A leucine on one of the target's strands stood out at this site, offering both its side chain and its backbone to the same binder tyrosine. The target was the UPF0735 ACT domain-containing protein HMPREF1526_02192 from Bacillota, and the binder was an 87-residue minibinder. All structures and binding effects here were model predictions, and experiments might show otherwise.

Target sequence: MENEPKYYLVERALLPEVFQKVVRANAALKAGRVRTASEAAQSVGLSRSAYYKYKDGIRPFYEAAHDRIITFHLMLSDRPGVLSSILGLFARVGANLLTINQSIPMSGQAAVTIAARTEEMKCTVDALMQRAEALDGVLHIEVVASE

Starting design: GYLRELRRFMREQGVSESDQRRVLASVTEMVDFFKLYFKFLPAAKQPIAVKQPHFLEGAELTVAYAVPPSGDDDLIKLLLSLRRLPQ

The predicted pose of the binder on its target:
Amino acid sequence: MENEPKYYLVERALLPEVFQKVVRANAALKAGRVRTASEAAQSVGLSRSAYYKYKDGIRPFYEAAHDRIITFHLMLSDRPGVLSSILGLFARVGANLLTINQSIPMSGQAAVTIAARTEEMKCTVDALMQRAEALDGVLHIEVVASE
Amino acid sequence: GYLRELRRFMREQGVSESDQRRVLASVTEMVDFFKLYFKFLPAAKQPIAVKQPHFLEGAELTVAYAVPPSGDDDLIKLLLSLRRLPQ
Repeated sequence: MENEPKYYLVERALLPEVFQKVVRANAALKAGRVRTASEAAQSVGLSRSAYYKYKDGIRPFYEAAHDRIITFHLMLSDRPGVLSSILGLFARVGANLLTINQSIPMSGQAAVTIAARTEEMKCTVDALMQRAEALDGVLHIEVVASE
Repeated sequence: GYLRELRRFMREQGVSESDQRRVLASVTEMVDFFKLYFKFLPAAKQPIAVKQPHFLEGAELTVAYAVPPSGDDDLIKLLLSLRRLPQ
């Protein structure tokens, strides 16, 4: 089988207006400016049928539209060397570290938040996370929504 | 530099000697790691902002600072705050 991408990246200005309206309707619903999908569709001038047809098939690509800063939330064992190994991995893949926010350890575990620029990384964010989860002492890693 | 400032602040606030040693060790370890980071990864050209909260006896001490790419201790400026915790 040929390897076809499941998704395309499309510049917002090139999208047919119907899809731009779908994105605005989804945003209104998510923000609580409207309470129902029917209200969302009406607020942007879409029929209910058009909105329901497309509502789950398009969304903003915030990584492309915003700074390439990703915030990682990690839960680490509170042992010597664990934080150093994580930071070393981030450095080796080319993540440009910007901020480190530690929590006080509780029950042998500490939360750490790392913000990094990822544009020059030698691997995908998913690959970085998989490698981080494989490190000894890393209990959990997740991406927090970027701004 | 910054270690004398941190030690002086903790002494003025009445922080126990064991807590002082713990906080100093924690901050020193983090700063020393990023000095090494900048030596091995010169493409990293921006200061790294660090925030480290510490639970002390009856208080929360927050130590915030930036580690400069130069690794010069004299360029590390601490923002220190201590909040007494309610009983």

At the start, the binder's second helix lay against target Ser84, Leu87, Ala91 and that leucine, Leu97. Its first strand paired with the backbone of target Leu98, Ile100 and Gln102. Each mutation was made in the working design, meaning the best binder so far.

## Mutant 1: Phe55Arg

Phe55Arg greatly improved predicted binding and entered the working design. Both side chains at this strand position rested against target Ile104, so the contacts did not explain the gain. Arginine may suit a partly exposed site, with a hydrocarbon stem for packing and a charged tip for water.

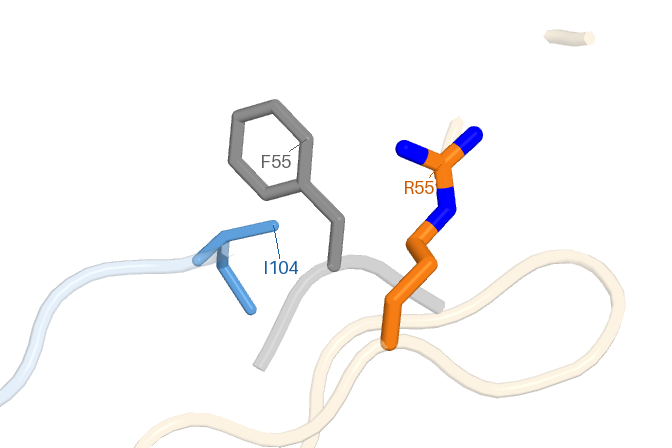
Phe55Arg beside target Ile104, with the old side chain gray, the new one orange and target residues blue. Each close-up shows one of several predicted models, with close polar atoms joined by dashes; the text follows the consensus of the predictions, so the two can differ.

## Mutant 2: Phe33Tyr

Phe33Tyr made the modelled interaction much weaker. In the second helix, phenylalanine had touched target Leu87. Tyrosine touched Ser84 as well, and binder Phe34 also reached Leu87. Despite the added contact, the hydroxyl may have been costly to bury without a hydrogen-bond partner.

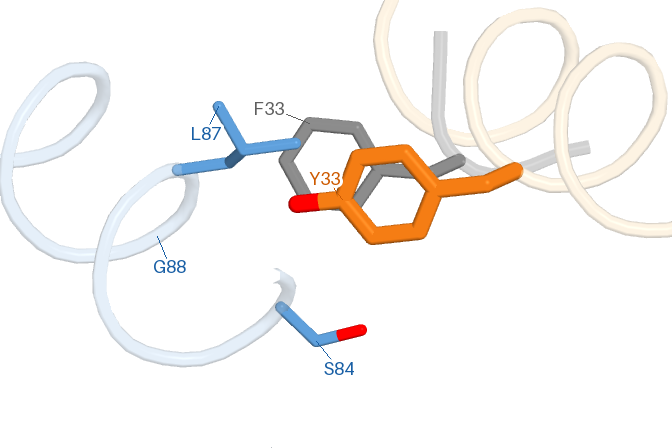
Phe33Tyr with target Ser84, Leu87 and Gly88.

## Mutant 3: Tyr37Ala

Tyr37Ala gave a far poorer predicted binder. This helix tyrosine had packed against target Ala91 and Leu97 while hydrogen-bonding to the backbone of Ala95 and Leu97. Alanine kept no consistent contact. Losing the ring and losing the hydroxyl probably both mattered, though this mutant could not separate them.

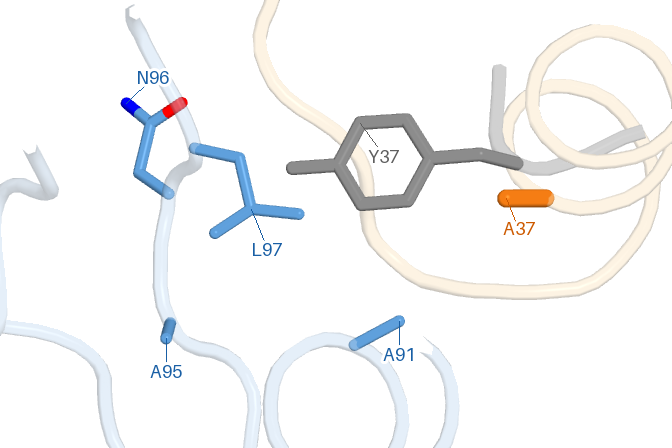
Tyr37Ala with target Ala91, Ala95, Asn96 and Leu97.

## Mutant 4: Phe34Asp

The calculation strongly disfavored Phe34Asp. Phenylalanine had extended from the second helix to target Leu97 and Ile100, whereas aspartate could not be placed reliably. A carboxylate would likely be poorly solvated among those hydrophobic side chains.

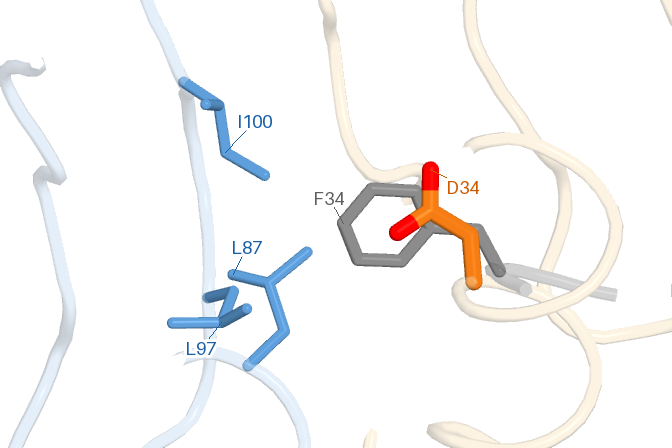
Phe34Asp with target Leu87, Leu97 and Ile100.

## Mutant 5: Pro53Trp

Predicted binding was reduced by Pro53Trp. The strand proline had fitted against target Gln102, Ser103 and Ile104. Tryptophan touched Asn101 and Ile104 and made a backbone hydrogen bond with Gln102, while binder Lys51 lost contact with Asn101. The new bond may not have repaid the loss of proline's compact fit.

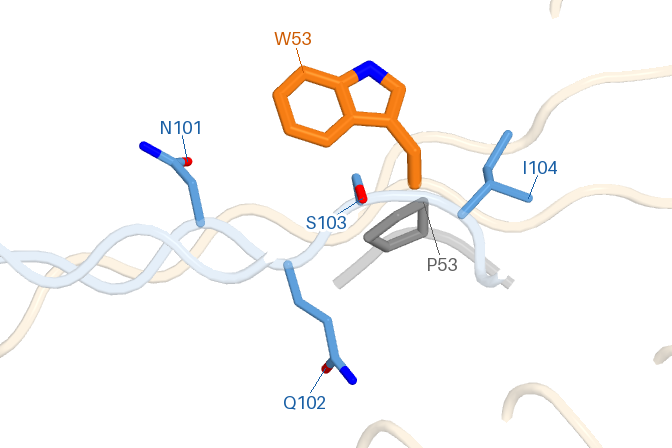
Pro53Trp with target Asn101, Gln102, Ser103 and Ile104.

## Mutant 6: Lys51Leu

With Lys51Leu, the modelled interaction became much weaker. Leucine retained the strand's backbone hydrogen bonds to target Ile100 and Gln102 and its contact with Asn101. The contacts therefore offered no explanation, although lysine's charge or flexibility may have mattered.

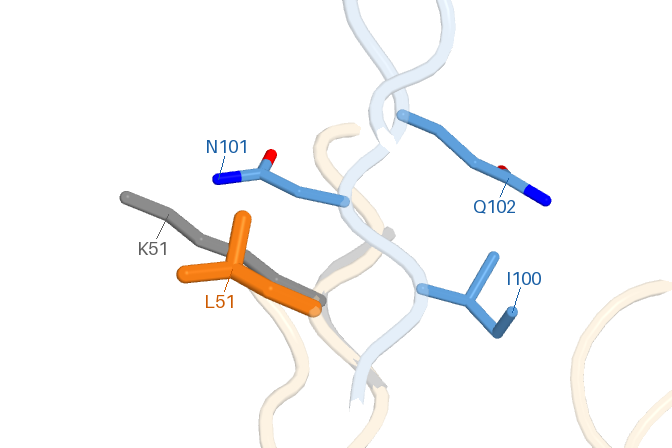
Lys51Leu with target Ile100, Asn101 and Gln102.

## Mutant 7: Phe40Ile

Phe40Ile produced a better predicted binder and joined Arg55 in the working design. Phenylalanine, at the end of the second helix, had made no lasting target contact, but isoleucine settled against target Ala91 and Arg92. The smaller, branched side chain apparently fitted that surface better.

Elsewhere, binder Glu29 gained hydrogen bonds to target Ser84 and the Gly81 backbone. Binder Phe34 lost its packing with target Leu97 and Ile100, and binder Tyr37 lost its bond to Ala95, suggesting a shift of the helix.

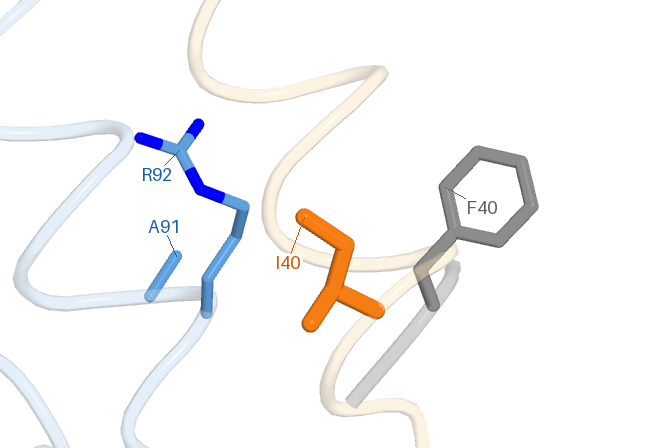
Phe40Ile with target Ala91 and Arg92.

## Mutant 8: Arg55Ile

Arg55Ile reduced predicted binding. Isoleucine still touched target Ile104, but binder Glu29 lost its contacts while Phe34 and Tyr37 regained theirs. Arginine had now outranked both an aromatic and an aliphatic residue here, suggesting that its charge or reach added something to hydrophobic packing.

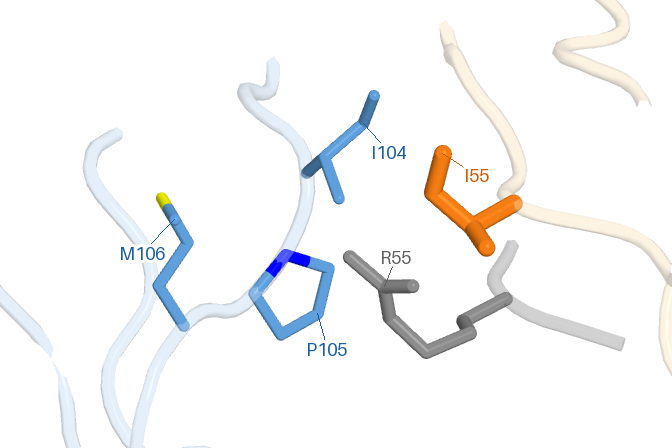
Arg55Ile with target Ile104, Pro105 and Met106.

## Mutant 9: Lys51Met

Lys51Met was disfavored by the calculation. Methionine preserved the backbone pairing and touched target Asn101, which lysine no longer did in the working design. Binder Glu29 again disengaged as Phe34 and Tyr37 recovered contacts. Because methionine is also long and flexible, the missing charge seemed a plausible cause.

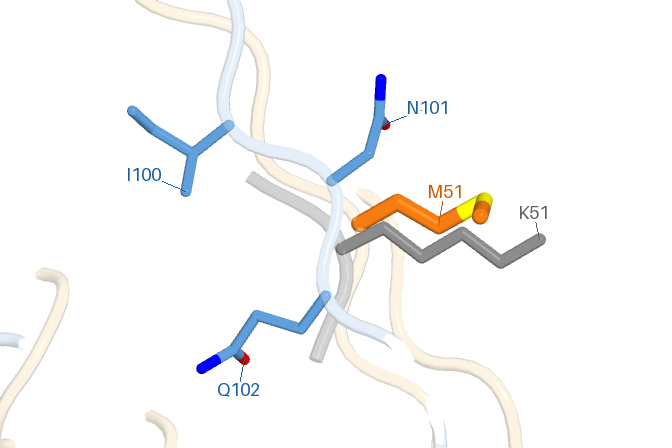
Lys51Met with target Ile100, Asn101 and Gln102.

## Mutant 10: Lys51His

Lys51His weakened the modelled interaction. Histidine also kept the backbone bonds and touched target Asn101. Binder Phe34 and Tyr37 regained contacts, Glu29 lost some, and Met30 parted from target Leu83. A polar but mostly neutral ring thus did not replace lysine, consistent with a preference for positive charge.

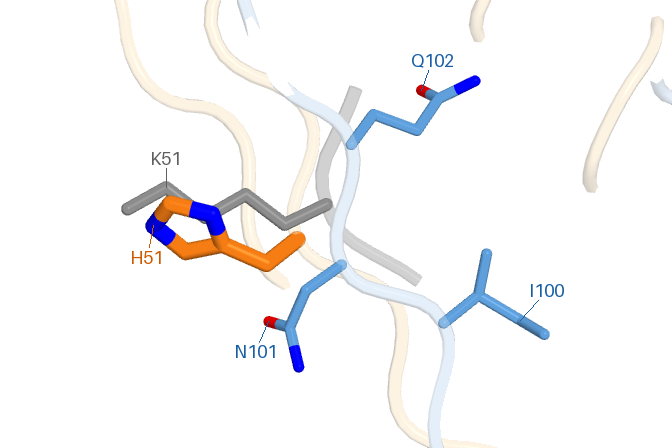
Lys51His with target Ile100, Asn101 and Gln102.

## Mutant 11: Ala49Ile

The Ala49Ile mutant was a poorer predicted binder. Both strand residues made backbone hydrogen bonds with target Leu98 and Ile100, and the larger side chain added no packing. The binder helix traded contacts as it had with Lys51His. Extra bulk may have disturbed how the paired strands sat.

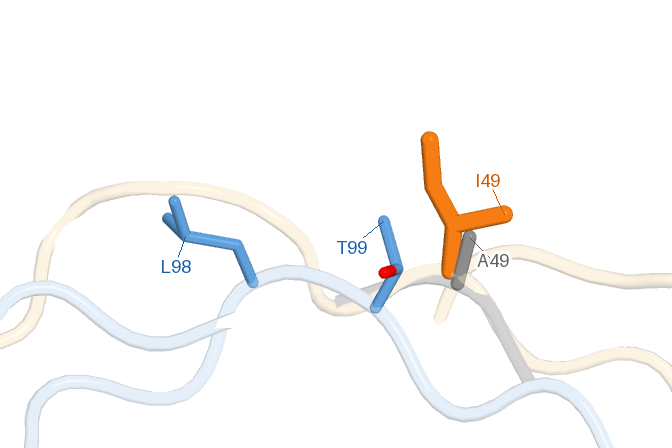
Ala49Ile with target Leu98 and Thr99.

## Mutant 12: Gln46Asn

Predicted binding fell with Gln46Asn. Either amide, in the loop before the first strand, touched target Leu98. Binder Glu29 lost its contacts and Phe34 regained packing. The shorter side chain may have fitted less comfortably, but the local contacts showed no clear cause.

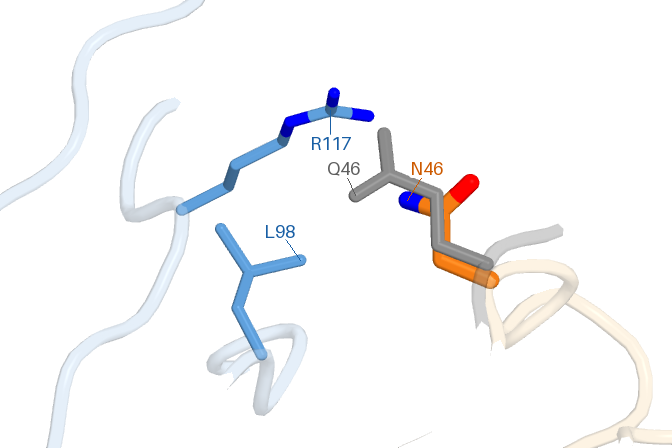
Gln46Asn with target Leu98 and Arg117.

## Mutant 13: Pro53Val

Pro53Val left predicted binding essentially unchanged, and proline stayed. Valine, which has the backbone NH that proline lacks, exchanged packing along target Gln102 to Ile104 for backbone hydrogen bonds with Gln102 and Ile104. Binder Phe34 gained contacts while Glu29 and Met30 lost some. These trades appeared to balance.

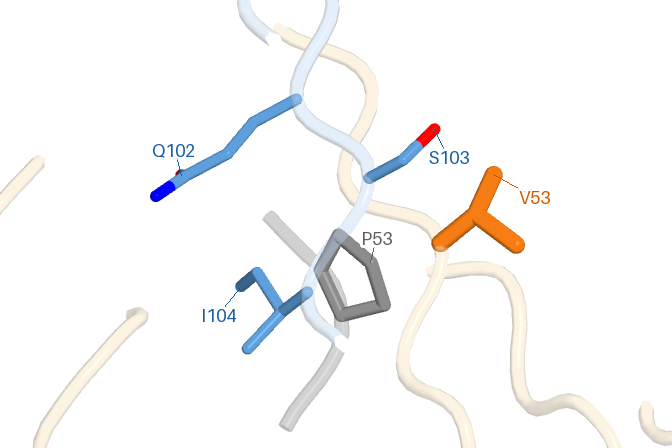
Pro53Val with target Gln102, Ser103 and Ile104.

## Mutant 14: Phe33Tyr

Phe33Tyr, now alongside Ile40, was again disfavored by the calculation. Phenylalanine had touched target Leu87, Gly88 and Leu97, whereas tyrosine touched Ser84 and Leu87. Binder Glu29 disengaged, and Phe34 and Tyr37 gained contacts. A penalty in both backgrounds suggested that this patch accommodated a hydroxyl poorly.

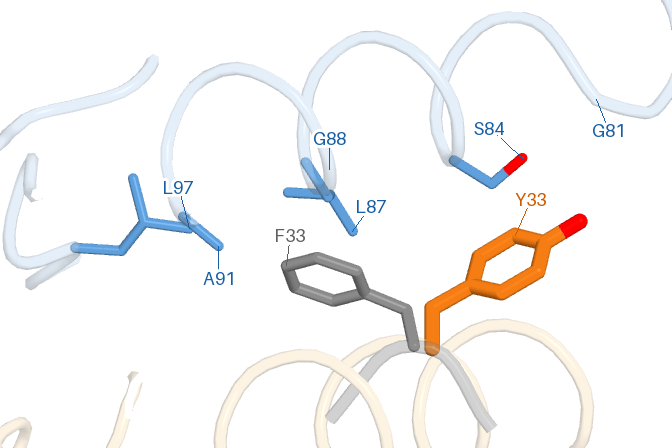
Phe33Tyr with target Gly81, Ser84, Leu87, Gly88, Ala91 and Leu97.

## Mutant 15: Ile40Met

The modelled interaction got weaker with Ile40Met. Isoleucine's packing against target Ala91 and Arg92 disappeared, and methionine found no stable partner. Binder Glu29 also let go, although Phe34 and Ala49 gained packing. A flexible, unbranched chain probably held this surface less well.

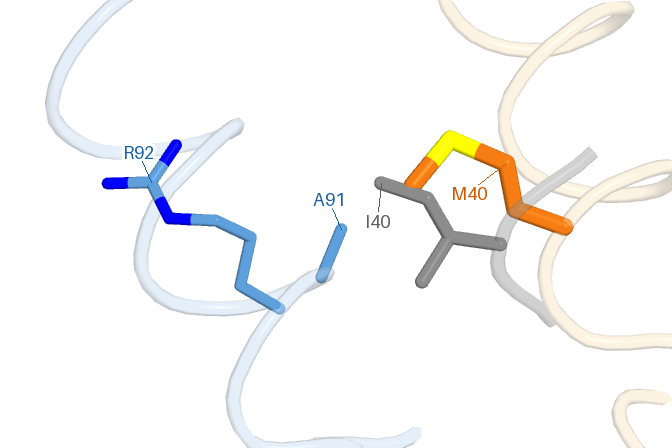
Ile40Met with target Ala91 and Arg92.

## Mutant 16: Phe34Val

Phe34Val improved predicted binding and was kept. Phenylalanine had only grazed target Ile100, and valine likewise just brushed Leu87 and Ile100. However, binder Met30 gained packing against target Ile100 and Gln102, and binder Phe33 reached target Leu83. A smaller hydrophobic residue may have let these neighbors settle closer. Binder Glu29 lost its contacts here too, so their loss alone was a doubtful explanation for earlier setbacks.

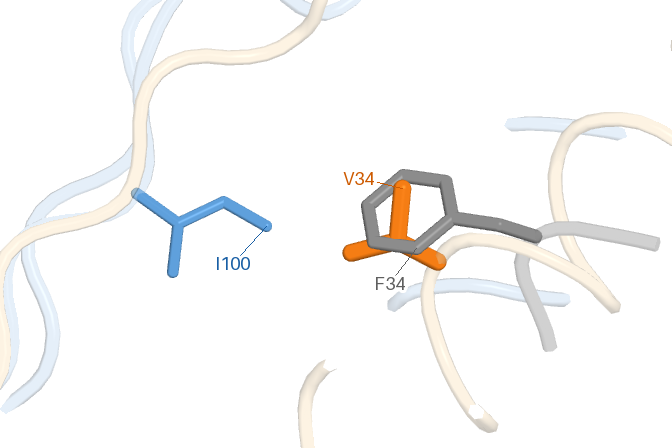
Phe34Val with target Ile100.

## Final design

The best design overall carried Phe55Arg, Phe40Ile and Phe34Val. It was a far better predicted binder than the start, with a confidently modelled interface.

Final sequence: GYLRELRRFMREQGVSESDQRRVLASVTEMVDFVKLYFKILPAAKQPIAVKQPHRLEGAELTVAYAVPPSGDDDLIKLLLSLRRLPQ

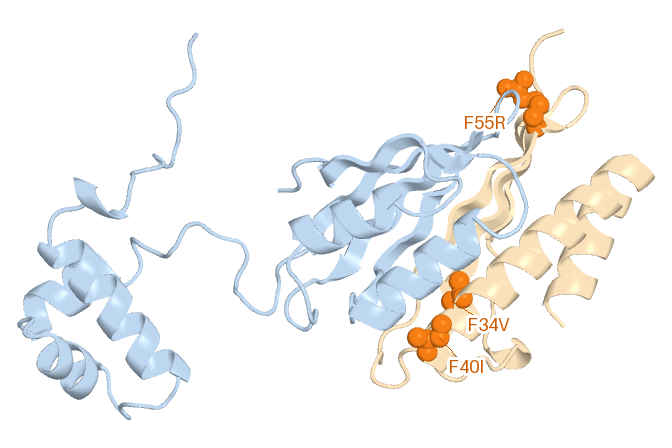
The final complex, with the target pale blue, the binder pale orange and side chains that differ from the start as orange spheres.

## What the predictions favored

Against the target helix and Leu97, the predictions favored closely fitted, mostly hydrophobic binder side chains: Phe33 without a hydroxyl, a compact Val34, a branched Ile40, and Tyr37 for both packing and hydrogen bonds. Binder Met30, Leu41, Ile48, Gln52 and Glu60 also made contacts but were never varied.

Along the target strand, they favored backbone pairing through a small Ala49 and a positively charged Lys51 on the binder, followed by proline or valine at position 53 and Arg55 beside target Ile104. They disfavored charge at binder position 34, truncation at 37, phenylalanine or methionine at 40, a shorter amide at 46, bulk at 49 or 53, and the uncharged residues tried at 51 and 55.